# A nanobody against a tail assembly chaperone-like protein

The target is a tail assembly chaperone E/41/14-like protein from Alphaproteobacteria. Its binding site combines a stretch of strand with two helical segments and the loop between them.

Target sequence: MSDNITIKLGGQDVELVPSLKASQAIQKKFGGLTPAMQATSQLSADTAVAIIAAATETKGEAALAALHEKVFAAGLLPLTGPLVKYLVRLGHGGRDPDDIEDDAA

Starting nanobody (VHH): EVQLVESGGGVVQPGGSLRLSCAASGFTISSYEMSWVRQAPGKGPEWVSSIIPKVNLALYADSVKGRFTISRDNSKNTLYLQMNSLRPEDTALYYCAKESDDGNGFDYSSQGTLVTVSS

Computed backbone of the complex, before any changes:
């Protein structure tokens, strides 16, 4: 089963698709995926926006400001779990770690 | 060669609707952040809406939220802006634009289509 992680932003379901480009952008900004996970767990709004922007390739300044408002409205607590899960998938080449163990069986 | 060709502008009464189209050539619109921008007489450019690549995320300026809908048709490589409940303050030149890969502004834009909302 290859579920992409989905979050809700202002009534829209947004799929966070793992990619090398997203991983590179996040690692450049945070100095690695583990620091990004730590910042996410500390309920940093800037971190949540940065991860979502990297995953969706949102780049325009006005679009990022609008995204920030949607993240605020969605709430940081409900976003933390999905975002950490997304970062874990980036650290595993985009795959669900559980799928690899099933595949090897 | 990148080209963006817009259409669908015109004159409409308040409360009316228009649908703008922006046909792209030279690149695939689903791979890039695409935006609608408007410029009212005597004012600077105002961002209206963006549609984000690879996901179904649409973002809107507060002034148009709930009235305008951005969309794309990947088979026609065309961006749309559905404008409902139009107001006189929506009168502007509307153009579509492609966001640069580094986010430092638009690297290509259309020439614009005039939308006039008057009674």
């Amino acid at each position: 089963m290859s579920d992409n992680i989905t979050i809700k932003l202002g009534g829209q379901d947004v799929e966070l698709v793992p990619s090398l480009k997203a991983s590179q952008a996040i690692q450049k900004k945070f100095g690695g995926l583990t620091p990004a996970m730590q910042a996410t767990s500390q309920l940093s709004a800037d971190t949540a926006v940065a991860i979502i922007a990297a995953a969706t390739e949102t780049k325009g300044e006005a679009a990022l400001a609008a995204l920030h408002e949607k993240v605020f409205a969605a709430g940081l607590l409900p976003l933390t779990g999905p975002l950490v899960k997304y970062l874990v998938r980036l650290g595993h080449g985009g795959r669900d770690p559980d799928d690899i163990e099933d595949d090897a069986a | 060669e990148v080209q963006l060709v817009e259409s669908g502008g015109g004159v409409v009464q308040p409360g009316g609707s228009l649908r703008l189209s922006c046909a792209a050539s030279g690149f695939t619109i689903s791979s890039y952040e695409m935006s609608w921008v408007r410029q009212a007489p005597g004012k600077g450019p105002e961002w209206v809406s963006s549609i984000i690549p690879k996901v179904n995320l649409a973002l809107y300026a507060d002034s148009v939220k709930g009235r305008f809908t951005i969309s794309r048709d990947n088979s026609k490589n065309t961006l749309y802006l559905q404008m409902n409940s139009l107001r006189p303050e929506d009168t502007a030149l509307y153009y579509c634009a492609k966001e640069s890969d580094d986010g430092n502004g638009f690297d290509y834009s259309s020439q614009g289509t005039l939308v006039t909302v008057s009674s």

All structures and outcomes here come from computation, not measurement. Numbering is sequential along each chain, and residues belong to the binder unless marked as the target's. Each variant is compared with the template, the best design so far.

## The CDR loops

Q: What do L57I in CDR2 and D101N in CDR3 do together?

A: Predicted binding is far weaker. In the template, L57 rests against target V14 and D101 makes a backbone hydrogen bond with target K59. With one side chain reshaped and the other's charge removed, no reliable complex is modelled. Either change could be responsible, and neither is kept.

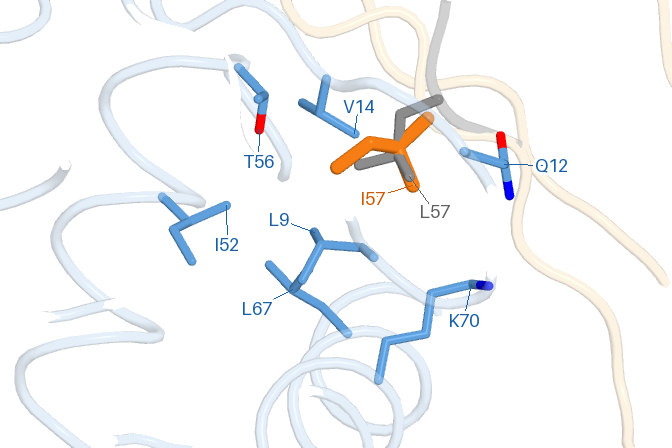
L57I overlaid on the template's pose near target V14 and T56, with the old side chain gray, the new one orange and target residues blue. These views use one predicted model apiece and draw its polar contacts as dashes; some don't hold up in repeat predictions, and the text doesn't count them.

Q: How does I52V, in CDR2, fare?

A: It is expected to help, and becomes the template. Valine, one carbon smaller, keeps isoleucine's contacts with target T56 and T58, while L59 gains a contact with target L67. The trimmed side chain may let the surfaces settle closer.

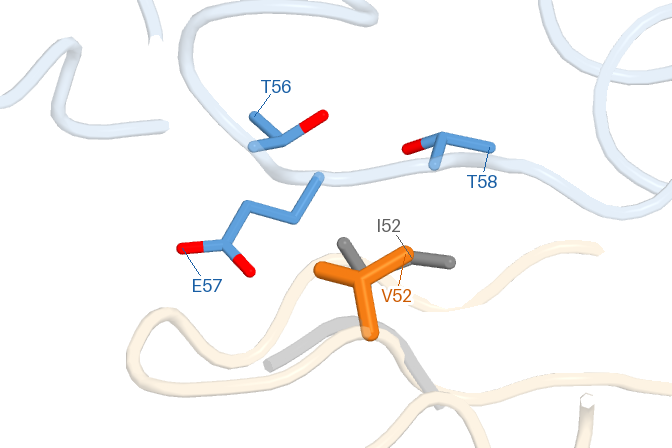
I52V beside target T56, E57 and T58.

Q: What about E33D, a shorter acid in CDR1?

A: Predicted affinity decreases sharply, so E33 stays. Glutamate hydrogen-bonds to the backbone of target loop residues K59 and G60, whereas the variant cannot be placed with confidence. Aspartate has the same charge but probably lacks the reach.

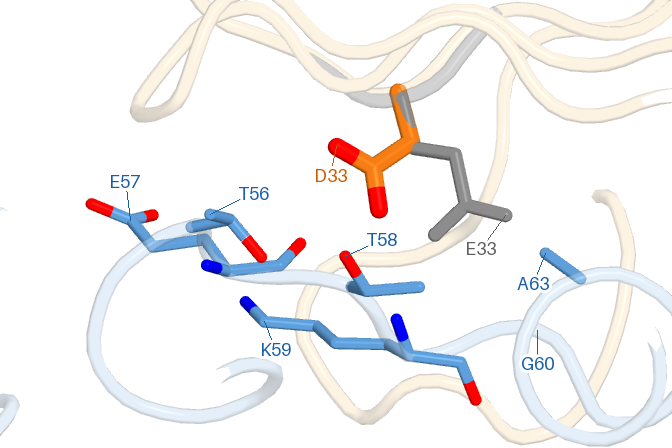
E33D on the template's pose, near target K59 and G60.

## Binder positions 57 to 59

Q: What follows from L57S?

A: It is expected to hurt badly and is dropped. L57 now lies against both target V14 and T56, and with serine the binding mode becomes uncertain. A small polar group likely cannot cover these methyl-bearing side chains.

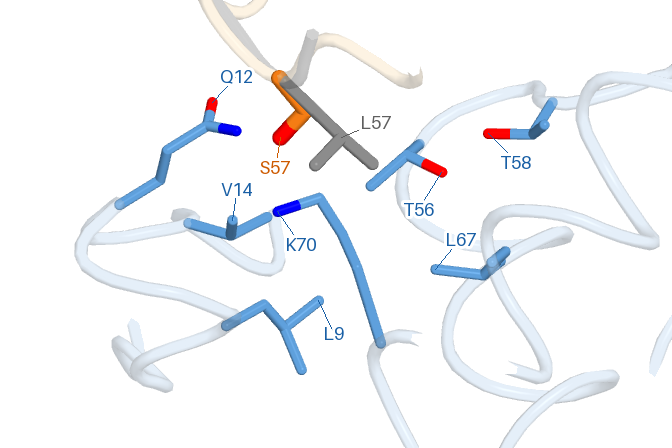
L57S on the template's pose, near target V14 and T56.

Q: What does the isomer swap L59I do?

A: It is predicted to be strongly deleterious, and leucine remains. L59 nestles against A63, A66, L67 and K70 on a target helix, while the variant has no dependable placement. Isoleucine branches nearer the backbone, which may fit this surface poorly.

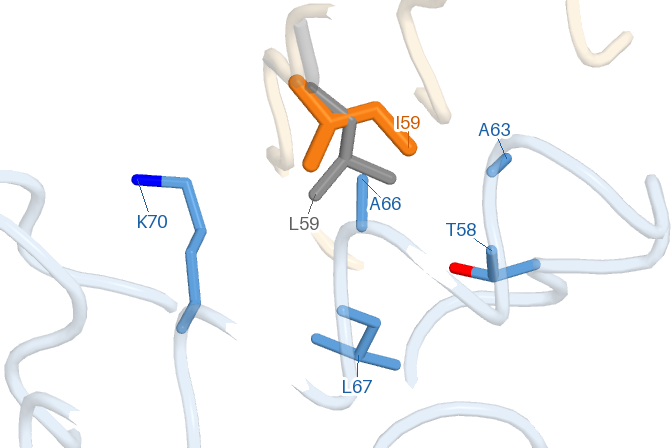
L59I on the template's pose, near target A63, A66, L67 and K70.

Q: How does A58Y compare?

A: Predicted binding is much weaker, so the template stands. A58 forms a backbone hydrogen bond with target Q12, and tyrosine yields no convincing complex. Its ring may be too bulky for this close approach to the target strand.

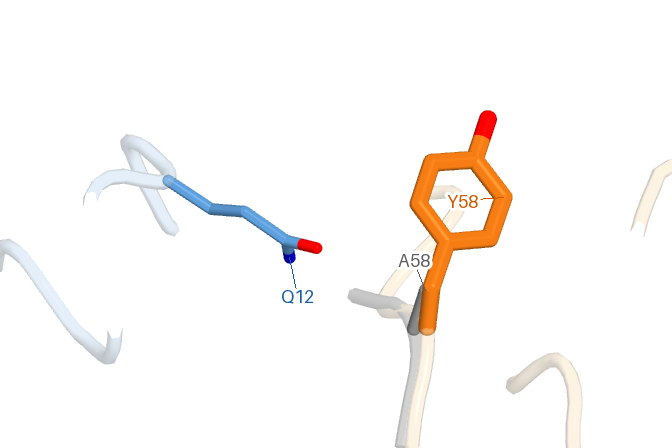
A58Y beside target Q12.

Q: What does L57I do alone?

A: It is expected to reduce affinity greatly and is set aside. Leucine's fit against target V14 and T56 gives way to an uncertain pose even without D101N. Taken with the serine variant, this suggests that shape matters here as well as hydrophobicity.

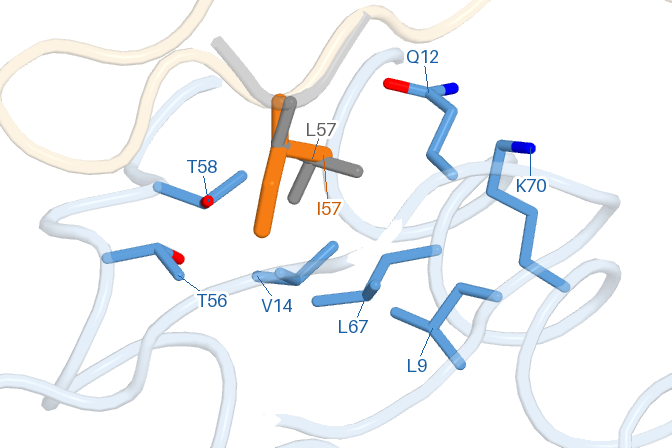
L57I on the template's pose, near target L9, V14 and T56.

Q: And A58T?

A: Predicted affinity increases, and the change joins the template. Threonine keeps the backbone hydrogen bond with target Q12 and adds a side-chain bond to it. A compact hydroxyl-bearing residue seems to suit the glutamine without tyrosine's bulk.

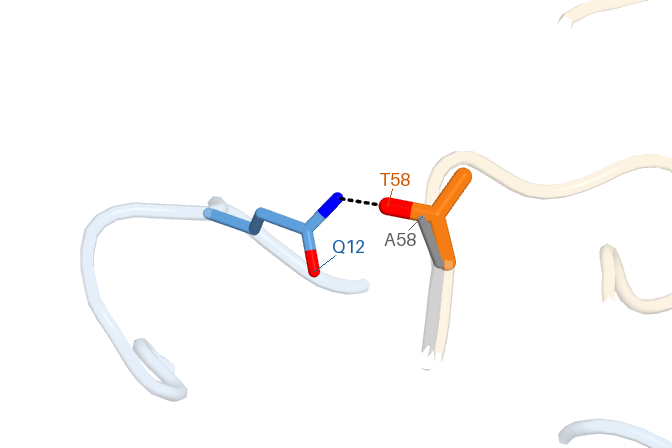
A58T beside target Q12.

## Around the target's loop and helices

Q: What is the effect of E33L?

A: It is expected to hurt severely, so glutamate is retained. Leucine's side chain cannot hydrogen-bond to the backbone of target K59 and G60, and no clear binding mode emerges. The loop apparently needs a polar partner as well as reach.

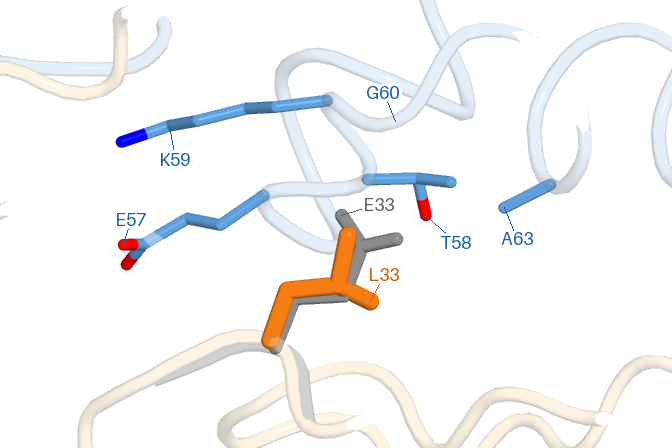
E33L on the template's pose, near target K59 and G60.

Q: How do V55K and L59M fare as a pair?

A: Predicted affinity decreases steeply, and both are discarded. In the template, V55 touches target E15 and T56, and L59 sits on the target helix. The variant, with longer, more flexible side chains at both places, has no trustworthy pose to show which change is responsible.

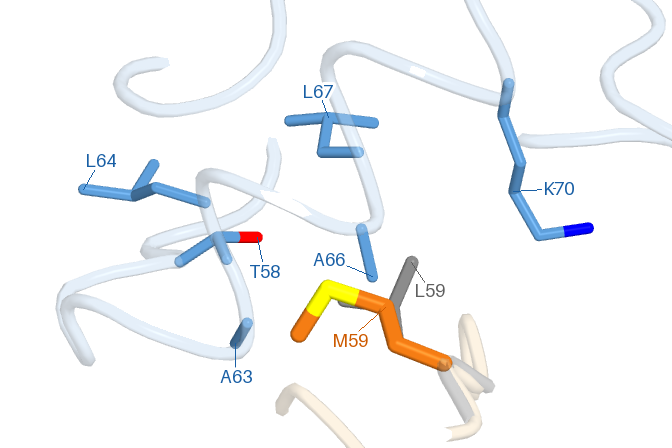
L59M on the template's pose, near target A63, A66, L67 and K70.

Q: What about L59Y with G103D in CDR3?

A: The pair is predicted to be roughly neutral and is not adopted. Tyrosine keeps leucine's helix contacts and adds packing and a hydrogen bond with target T58. D103 leans on target K59, which glycine only grazes. However, the binder's own T58 loses its backbone bond with target Q12, perhaps cancelling the gains.

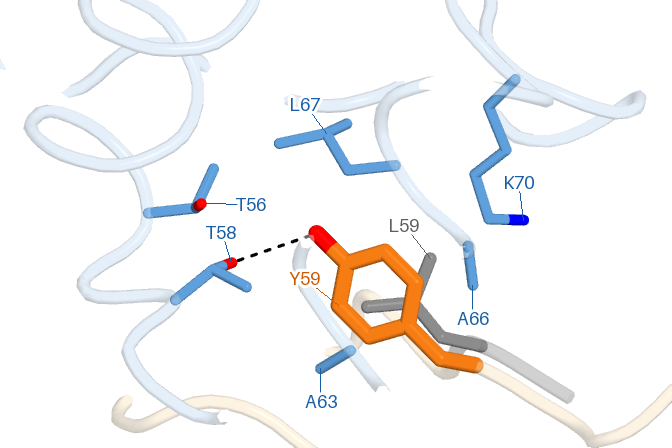
L59Y among target T58, A63, A66, L67 and K70.

Q: What happens with S50I and D101T?

A: Together they are expected to reduce affinity substantially, so neither is carried forward. S50 just brushes target A63, D101 has its backbone bond with target K59, and the variant's placement is unresolved. Crowding at 50 or losing an acid near the lysine could each contribute.

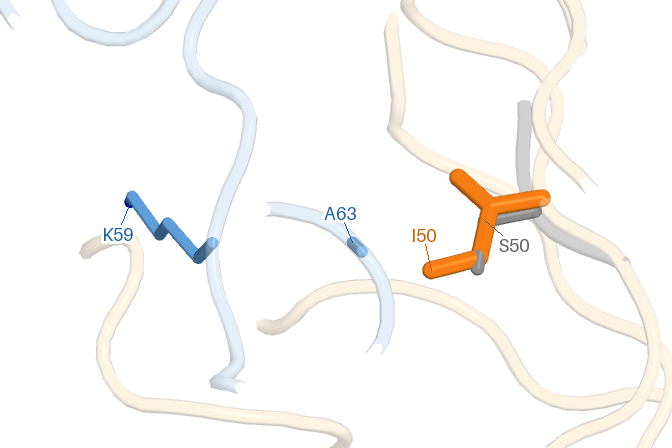
S50I near target K59 and A63.

## The CDR2 tip and CDR1

Q: What comes of S30I with V55G?

A: Predicted binding is stronger, and both enter the template. Position 30 makes no consistent target contact before or after. G55 trades valine's packing on target E15 and T56 for a backbone-to-backbone hydrogen bond with target E15. Neighbouring K54 gains contacts with target V17 and T56, including a bond between its backbone and the latter's. Glycine plausibly lets the loop draw closer, though neither change is tested alone.

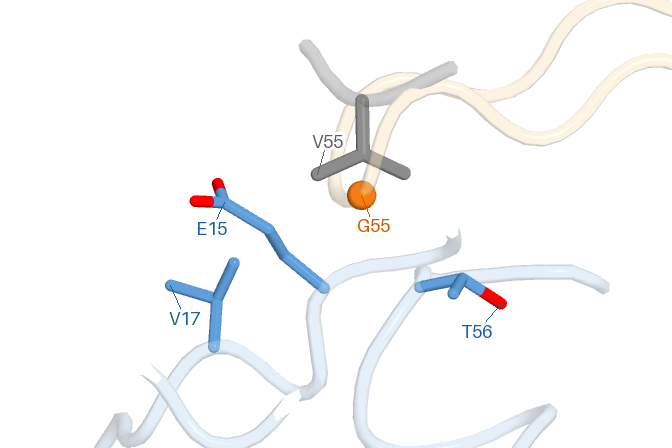
V55G beside target E15, V17 and T56.

Q: How does G55N affect the design?

A: It is predicted to be highly deleterious, so G55 stays. Asparagine still hydrogen-bonds to the backbone of target E15, but the link between the two backbones is gone, as are K54's new contacts with target V17 and T56. This supports the idea that a side chain at 55 holds the loop away.

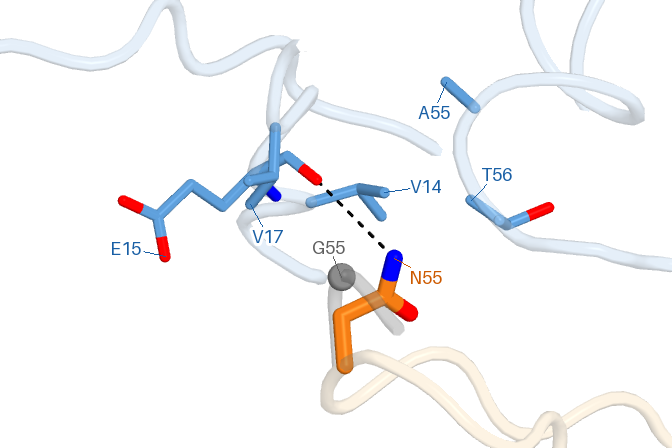
G55N beside target E15, V17 and T56.

Q: What do the binder changes K54F and T58S do?

A: Predicted binding is far weaker, leaving the template unchanged. K54 forms a salt bridge with target E57, and binder T58 hydrogen-bonds to target Q12. Phenylalanine cannot make that bridge, whereas serine retains a hydroxyl. K54F is thus the likelier cause, but no reliable pose or single change confirms it.

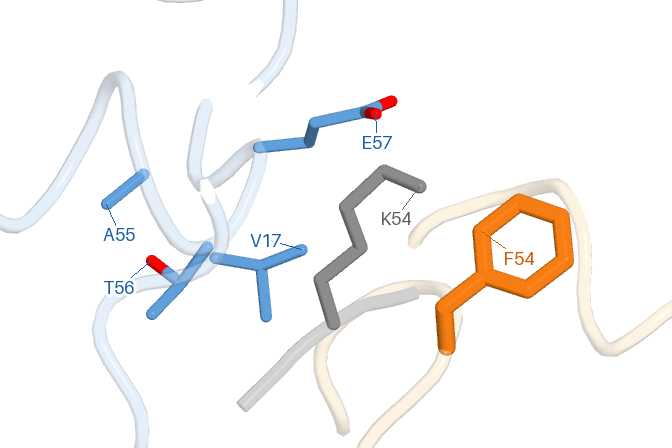
K54F on the template's pose, near target V17, T56 and E57.

Q: What about E33F?

A: It is expected to hurt greatly and is rejected. An aromatic ring cannot replace glutamate's hydrogen bonds to the backbone of target K59 and G60, which probably explains why no well-defined complex results.

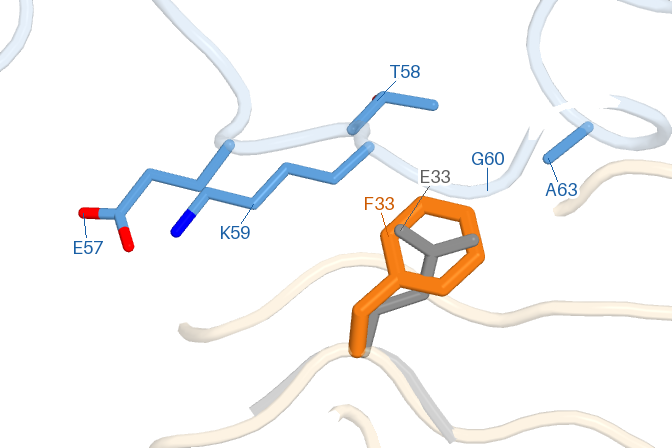
E33F on the template's pose, near target K59 and G60.

Q: How does K54L combine with G55Y?

A: Predicted affinity decreases markedly, and the template stands. Leucine removes the charge that pairs with target E57, while tyrosine adds bulk where glycine meets the backbone of target E15. The variant has no credible placement, and the two effects cannot be separated.

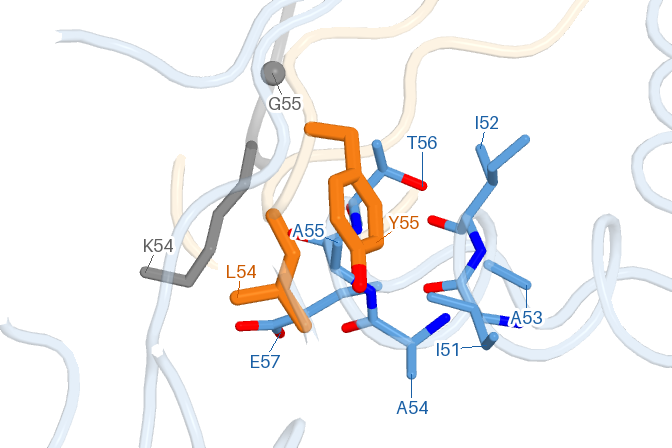
K54L and G55Y on the template's pose, near target A55, T56 and E57.

## The whole interface

The best design carries S30I, I52V, V55G and A58T. Its predicted binding is much stronger than the starting nanobody's, and its interface is modelled with confidence, although D62 lies near the like-charged target E69.

Final sequence: EVQLVESGGGVVQPGGSLRLSCAASGFTIISYEMSWVRQAPGKGPEWVSSIVPKGNLTLYADSVKGRFTISRDNSKNTLYLQMNSLRPEDTALYYCAKESDDGNGFDYSSQGTLVTVSS

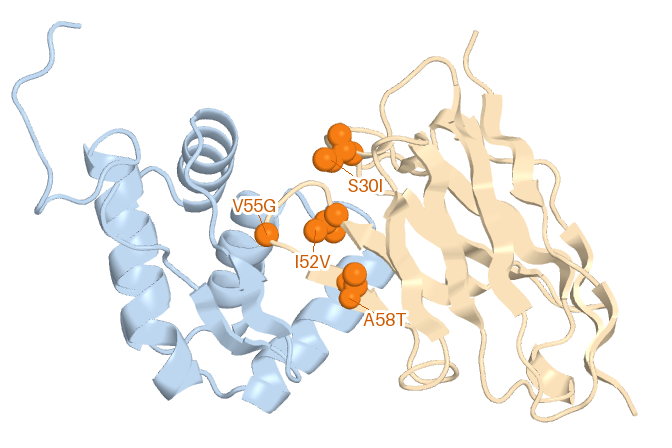
The final complex, with the target pale blue, the binder pale orange and side chains that differ from the start as orange spheres.

Along the target strand, the predictions favor glycine at binder position 55 for backbone pairing, leucine at 57 against target V14, and threonine at 58 to bond with target Q12. Around the target loop, they favor glutamate at 33 for backbone hydrogen bonds and compact valine at 52. K54 and D101 also appear worth keeping, though both are changed only in pairs. The target helix is covered by W47, which is never varied, and L59, where tyrosine seems tolerated alongside G103D.

The predictions disfavor a shorter or nonpolar residue at 33, asparagine and probably other side chains at 55, serine at 57, and tyrosine at 58. Even isoleucine is a poor predicted substitute for leucine at 57 or 59.